A lysine on one of the target's helices sits in the middle of this site, with the binder's CDR3 loop gathered around its long stem and charged tip. The target is DNA-directed RNA polymerase subunit beta from Nocardia, possibly just one domain of it, and the binder is a nanobody.

Target sequence: MGRIVARCGPVWAITMPAVLGHAVKVWMQNGGYKLGPILSHPRSKRWTFIIRPDVPDDVPLFAEMFRFNVSIMRDGATIGLPGPADRGTAFRAWIVRPDSHVRPSGWVIVRAIRDIAAAKRAHRRRAMAYA

Starting nanobody: EVQLQASGGGFVQPGGSLRLSCAASGATSSYSTMGWFRQAPGKEREFVSAIPLSFPGLHYYADSVKGRFTISRDNSKNTVYLQMNSLRAEDTATYYCAWDFVLFSLDDFDYWGQGTQVTVSS

Here is the predicted structure of the unmutated complex.
Amino acid sequence: MGRIVARCGPVWAITMPAVLGHAVKVWMQNGGYKLGPILSHPRSKRWTFIIRPDVPDDVPLFAEMFRFNVSIMRDGATIGLPGPADRGTAFRAWIVRPDSHVRPSGWVIVRAIRDIAAAKRAHRRRAMAYA
Amino acid sequence: EVQLQASGGGFVQPGGSLRLSCAASGATSSYSTMGWFRQAPGKEREFVSAIPLSFPGLHYYADSVKGRFTISRDNSKNTVYLQMNSLRAEDTATYYCAWDFVLFSLDDFDYWGQGTQVTVSS
Repeated sequence: MGRIVARCGPVWAITMPAVLGHAVKVWMQNGGYKLGPILSHPRSKRWTFIIRPDVPDDVPLFAEMFRFNVSIMRDGATIGLPGPADRGTAFRAWIVRPDSHVRPSGWVIVRAIRDIAAAKRAHRRRAMAYA
Repeated sequence: EVQLQASGGGFVQPGGSLRLSCAASGATSSYSTMGWFRQAPGKEREFVSAIPLSFPGLHYYADSVKGRFTISRDNSKNTVYLQMNSLRAEDTATYYCAWDFVLFSLDDFDYWGQGTQVTVSS
């Protein structure tokens, strides 16, 4: 398969389930944060956010994100990009195109994920209390 | 409070078809996902299929049902359907409708309905 990949170095990325990615995008928009490029990987059902290389090497943070099915991609990691092989079978696409230098802090994405996870837990508690 | 009403189970011969329905009430989330799990006696509950309510074209299937089962939704009725074709004895199980506020993982759904029995036997 003729795939195009990008290797992380001057930018990093955070990859997460597509439904969570959509919620993160809306969270950022509602909070007035500018979006960076966002990529859809339909086969794996994931979205990838392109970010600044500003997330520290912090094992507890990575363990937390792993529990949410979120991967932080740093130096040496590769990202599948839309390319010629995506024609006819592929549905990889830019949700937000890489038209500028805008790249959010990785911490903005982490905060969004934490807030969304907290809202999910609060909703679950209310549902259980009324059952 | 989310309430889920599943229906459409029954007895069918191998190779046959059934259509399960699940209506949700009290669910108010633009990011919610509905899905189906199943559990045969003495076995662990397993994922079958899921569909986000506000995310067109995104469908999840367990490998064991891909190509045979089709999940769909009717947003006007807050109802999801599971069309089960080419049924096999291994598909015999109680099928549970499930609802999730925002999907982090296919094994982390927030609420579960009553099951509906599907029996595939010659």

That lysine is K120. Residues are numbered sequentially along each chain, not by an antibody scheme. All structures and effects on binding here are computed predictions, not measurements.

## F109->W

The binder's F109, in CDR3, only grazes the target's R124. What does the larger ring of F109->W do?

It is predicted to boost binding, and it is carried forward. W109 still only grazes R124, but other contacts change. Binder F55 and Y111 pick up target V19 and H123 respectively, while binder E1 leaves target Y130, F104 leaves target I116, and D108 loses its backbone hydrogen bond to target K120. The benefit may therefore be indirect, through how the loop sits.

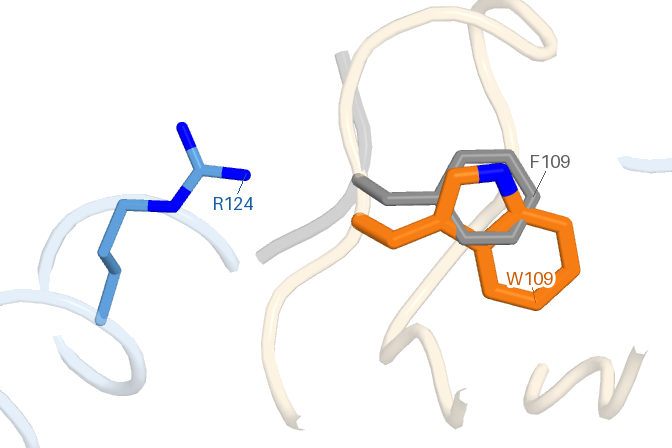
F109->W beside target R124, with the old side chain in gray, the new one in orange and the target in blue. Here and below, any dashes link polar atoms that lie close in one sampled model; the text goes by what most predictions agree on, which may be fewer bonds.

## F104->L

The binder's F104 lies against target L20, F68, A117 and K120, with a backbone hydrogen bond to N69. How does the smaller hydrophobic side chain of F104->L compare?

The modelled interaction gets much weaker than in the best design so far. L104 keeps only K120, which suggests that leucine cannot fill this largely nonpolar patch.

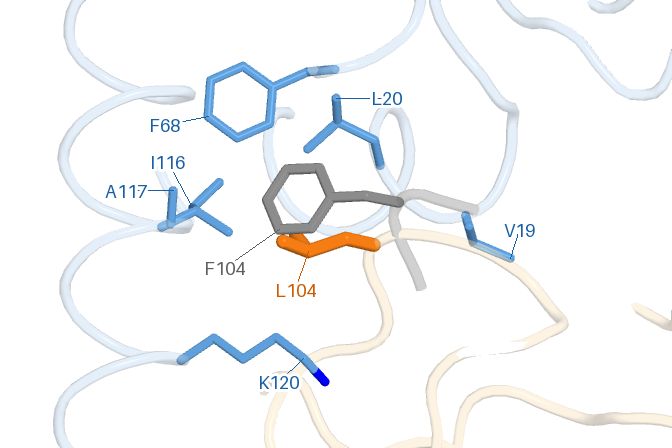
F104->L among target L20, F68, A117 and K120.

## D110->P

In CDR3, D110 forms salt bridges with the target's K120 and R124. What follows when D110->P puts a rigid, neutral residue there?

Predicted affinity falls sharply. Proline rests against R124, but the salt bridges are gone. Lost charge pairing is a likely cause, perhaps along with a constrained backbone.

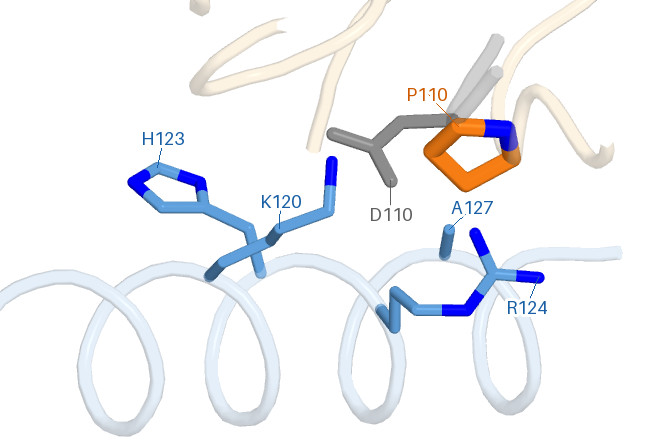
D110->P with target K120, H123, R124 and A127.

## F104->I

Return to the binder's ring on target L20, F68, A117 and K120. How does F104->I, which branches near the backbone, fare?

This design is predicted to bind worse. I104 reaches target L20, I116, A117 and K120, but loses F68 and the hydrogen bond to N69, and the nanobody shifts position. Together with leucine, it suggests that the patch suits a broad aromatic ring.

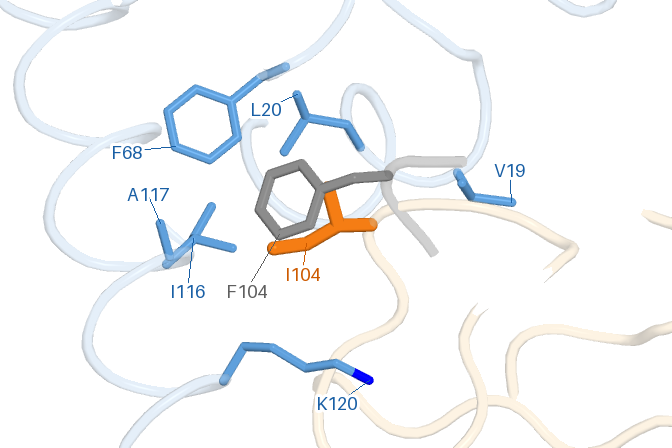
F104->I among target L20, F68, I116, A117 and K120.

## D110->E

The replacement D110->E keeps the charge that pairs with target K120 and R124 and adds one carbon of reach. Does length matter?

Computed binding goes down steeply. E110 hydrogen-bonds to target H123 and leans on R124 without forming either salt bridge, although binder D100 now pairs with R124. The charge apparently needs to sit where aspartate holds it.

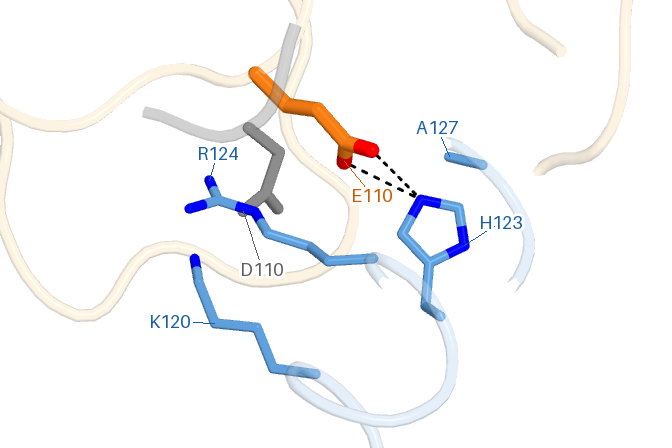
D110->E with target K120, H123, R124 and A127.

## L103->R

The binder's L103, in CDR3, touches V19 on a target helix. What happens with the long, positive side chain of L103->R?

The design is predicted to bind far worse. The arginine cannot be placed reliably, so its contacts are unknown. Plausibly, a positive charge is unwelcome beside nonpolar V19 and the target's basic K120 and R124.

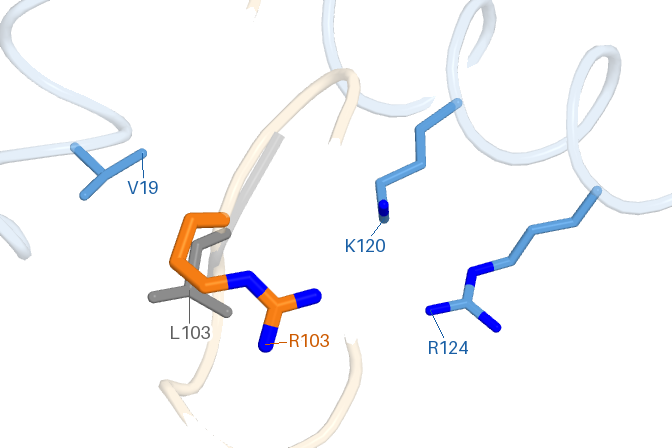
L103->R near target V19, K120 and R124.

## D108->S

Another CDR3 aspartate, D108, makes a salt bridge with target R124. What comes of removing its charge with D108->S?

Predicted affinity stays about level, and the replacement is not kept. S108 merely brushes target K120, while binder D110 adds packing against R124. With D110 still engaging that arginine, the bridge from D108 seems dispensable.

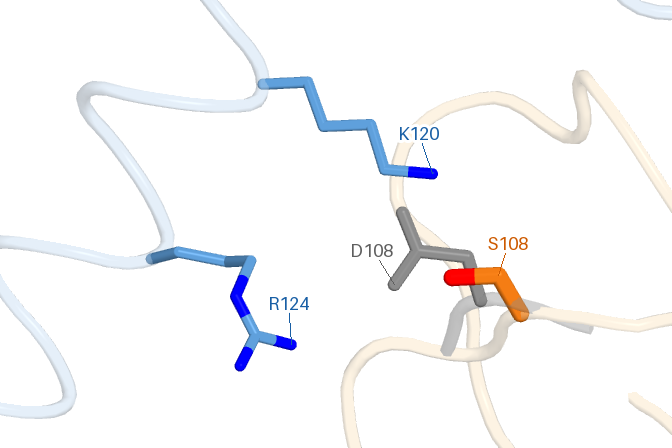
D108->S beside target K120 and R124.

## S54->G

In CDR2, S54 makes only glancing contact with target H22. What if S54->G removes its side chain?

The modelled interaction gets much weaker. Glycine skims H22 just as serine does, and the binder even gains contacts elsewhere, so contacts do not explain the result. Added loop flexibility is one possibility.

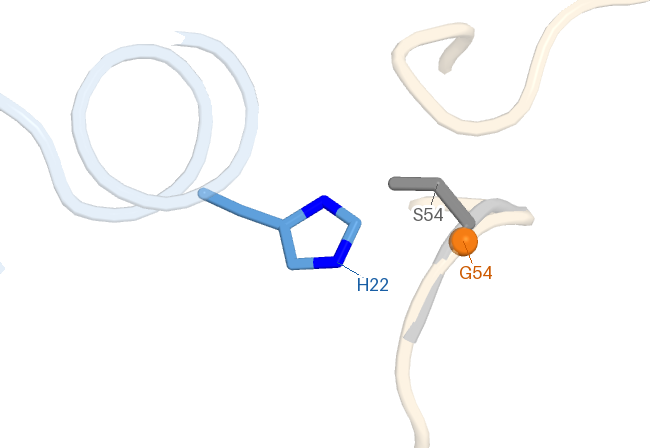
S54->G next to target H22.

## F55->Y

Next along CDR2, F55 rests on target V19 and H22. How does the added hydroxyl of F55->Y play out?

It is predicted to diminish binding greatly. Y55 touches target H22 and W47 but leaves V19. Binder P52 also loses V19, and binder L58 loses target K45. Accommodating the polar group may pull CDR2 out of its seat.

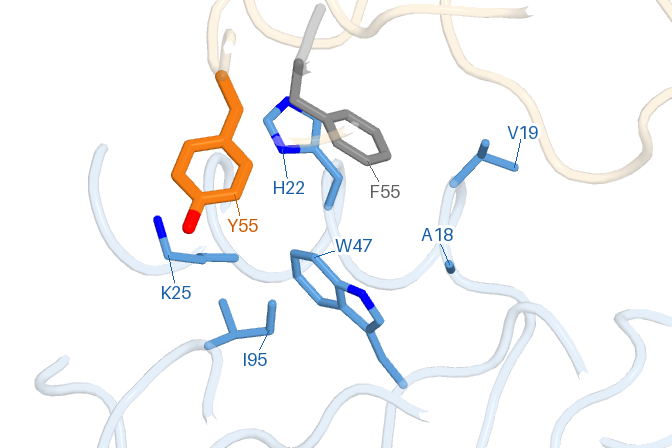
F55->Y with target V19, H22, W47 and their neighbours.

## Y31->L

From CDR1, Y31 covers the target's A23 and V26, both small and nonpolar. How does Y31->L suit that surface?

Computed binding goes down by a wide margin. L31 keeps A23 but misses V26, and binder V102 stops packing against target K120. Leucine is probably too short to span this stretch of helix.

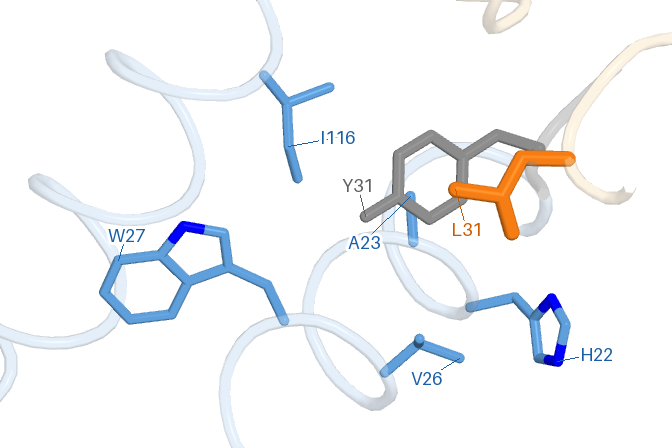
Y31->L with target H22, A23, V26 and W27.

## F101->D

The CDR3 ring of F101 lies across target A119, K120 and H123. What does F101->D do by offering the lysine a negative charge?

Predicted affinity falls a long way. No dependable placement emerges for the aspartate, so there are no contacts to interpret. This spot likely needs nonpolar bulk, which a short acid lacks.

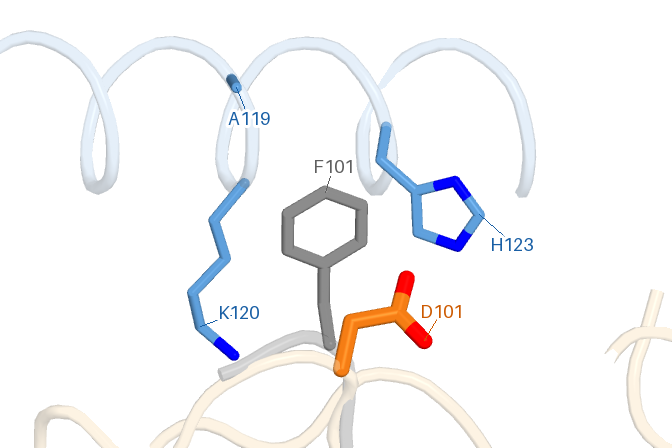
F101->D against target A119, K120 and H123.

## Y111->T

At the end of CDR3, Y111 sits against target H123 and A127. What is the effect of Y111->T, which keeps a hydroxyl on a smaller side chain?

The modelled interaction gets weaker. T111 has no consistent contact with the target, presumably because it cannot reach the helix.

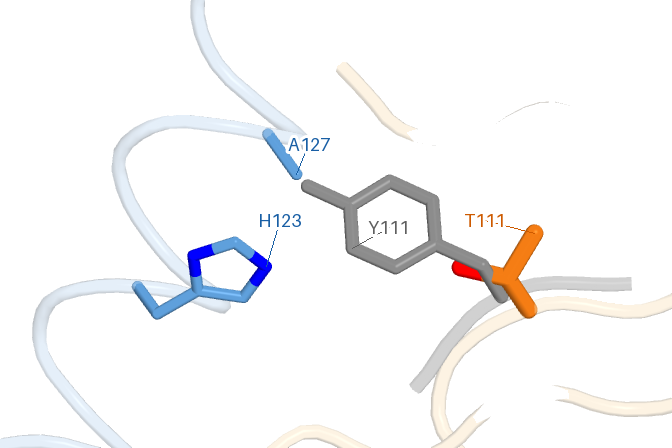
Y111->T near target H123 and A127.

## F101->M

Consider again the binder's ring on target A119, K120 and H123. How does the flexible, nonpolar chain of F101->M perform?

This design is predicted to bind worse than the best design so far. M101 touches the same residues, though binder V102 loses its packing on K120. Methionine costs less than aspartate, which suggests that nonpolar bulk helps and a flat, rigid ring helps more.

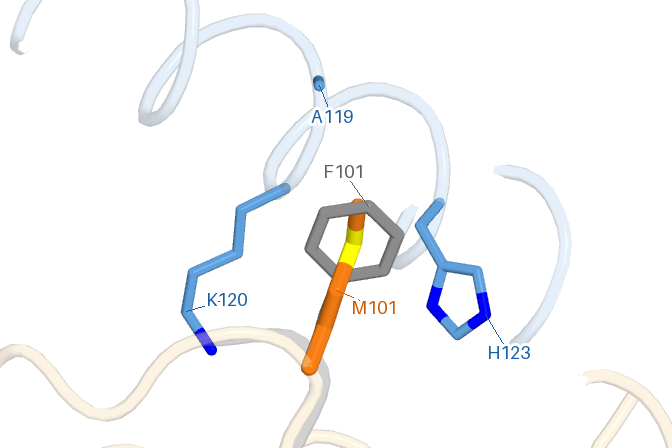
F101->M against target A119, K120 and H123.

## S54->R

The binder's S54 hardly meets target H22. What changes with the much longer reach of S54->R?

Computed binding goes down. Arginine makes no more of H22 than serine does, and binder F104 gains target I116, so the contacts offer no clear cause. Serine may suit the shape of CDR2 better than either glycine or arginine.

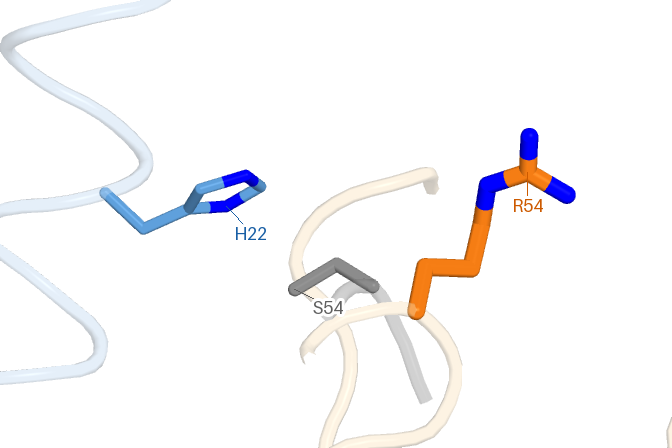
S54->R next to target H22.

## S105->T

In CDR3, S105 lightly touches N69 in a target loop. Does the extra methyl group of S105->T register?

The replacement is predicted to diminish binding substantially. T105 touches N69 just as lightly, leaving the drop unexplained by contacts. Branching near the backbone might disturb the loop beside binder F104.

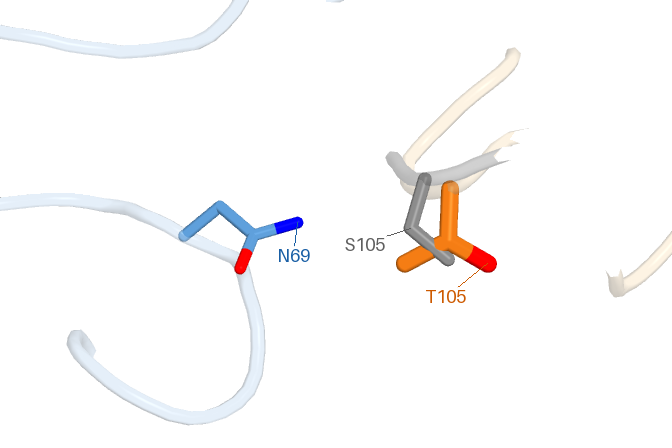
S105->T next to target N69.

## W99->T

Near the start of CDR3, W99 presses against target H123. What results when W99->T trades its double ring for a small polar group?

The design is predicted to bind much worse, and the threonine's placement is uncertain. Tryptophan may both cover H123 and brace the base of CDR3, jobs for which threonine would be too small.

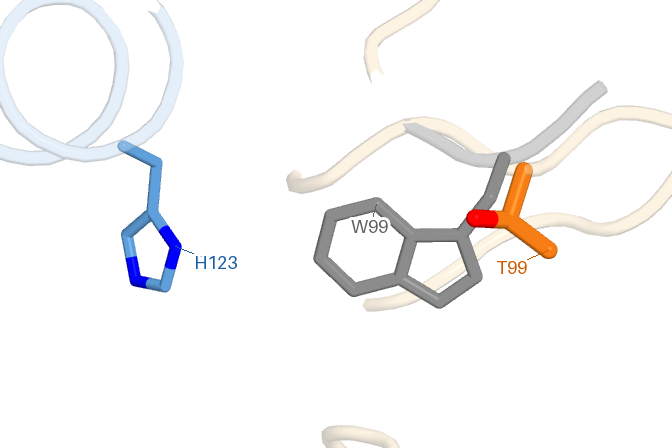
W99->T beside target H123.

## Y111->H

The binder's Y111 contacts target H123 and A127. What does the smaller, nitrogen-bearing ring of Y111->H do?

Predicted affinity rises, and this replacement is kept. H111 exchanges that packing for a hydrogen bond to H123. Unlike threonine, it reaches the helix, and a well-aimed polar contact seems to be worth more here than tyrosine's packing.

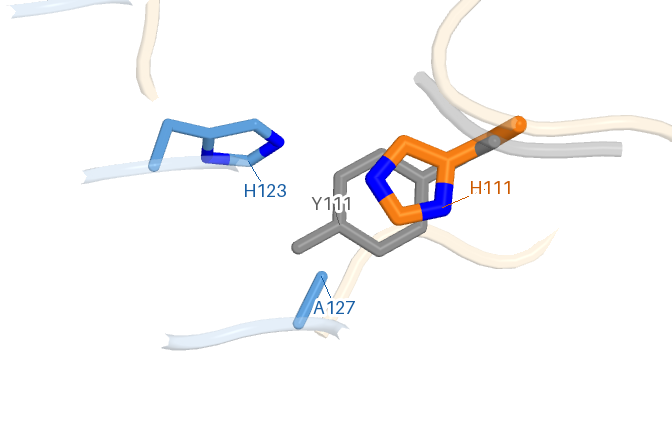
Y111->H near target H123 and A127.

## The resulting design

The best design overall combines F109->W and Y111->H. It is predicted to bind far better than the starting nanobody, with moderate confidence in the modelled interface.

Final nanobody: EVQLQASGGGFVQPGGSLRLSCAASGATSSYSTMGWFRQAPGKEREFVSAIPLSFPGLHYYADSVKGRFTISRDNSKNTVYLQMNSLRAEDTATYYCAWDFVLFSLDDWDHWGQGTQVTVSS

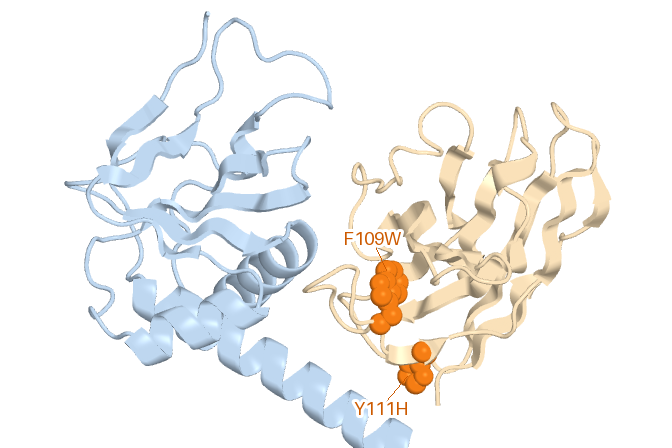
The whole final complex, with the target in pale blue, the binder in pale orange and binder W109 and H111 as orange spheres.

The predictions favor a binder whose CDR3 grips the target helix bearing K120, H123 and R124. Aromatic binder residues appear to carry much of the interface: W99 on target H123, F101 across target A119, K120 and H123, and F104 on target L20, F68 and A117. Binder position 110 does best as aspartate, paired with target K120 and R124, and position 111 as histidine, hydrogen-bonded to target H123. Tryptophan is preferred at binder position 109 despite its faint contact, while the charge at 108 seems optional.

Along the target helix from V19 to V26, the predictions favor the binder's aromatic Y31 and nonpolar F55 and L103. They argue against swapping interface rings for non-aromatic side chains, lengthening or removing the binder's acid at 110, and adding a positive charge at 103 or a hydroxyl at 55. They also favor keeping the binder's S54 and S105, however little those serines touch the target.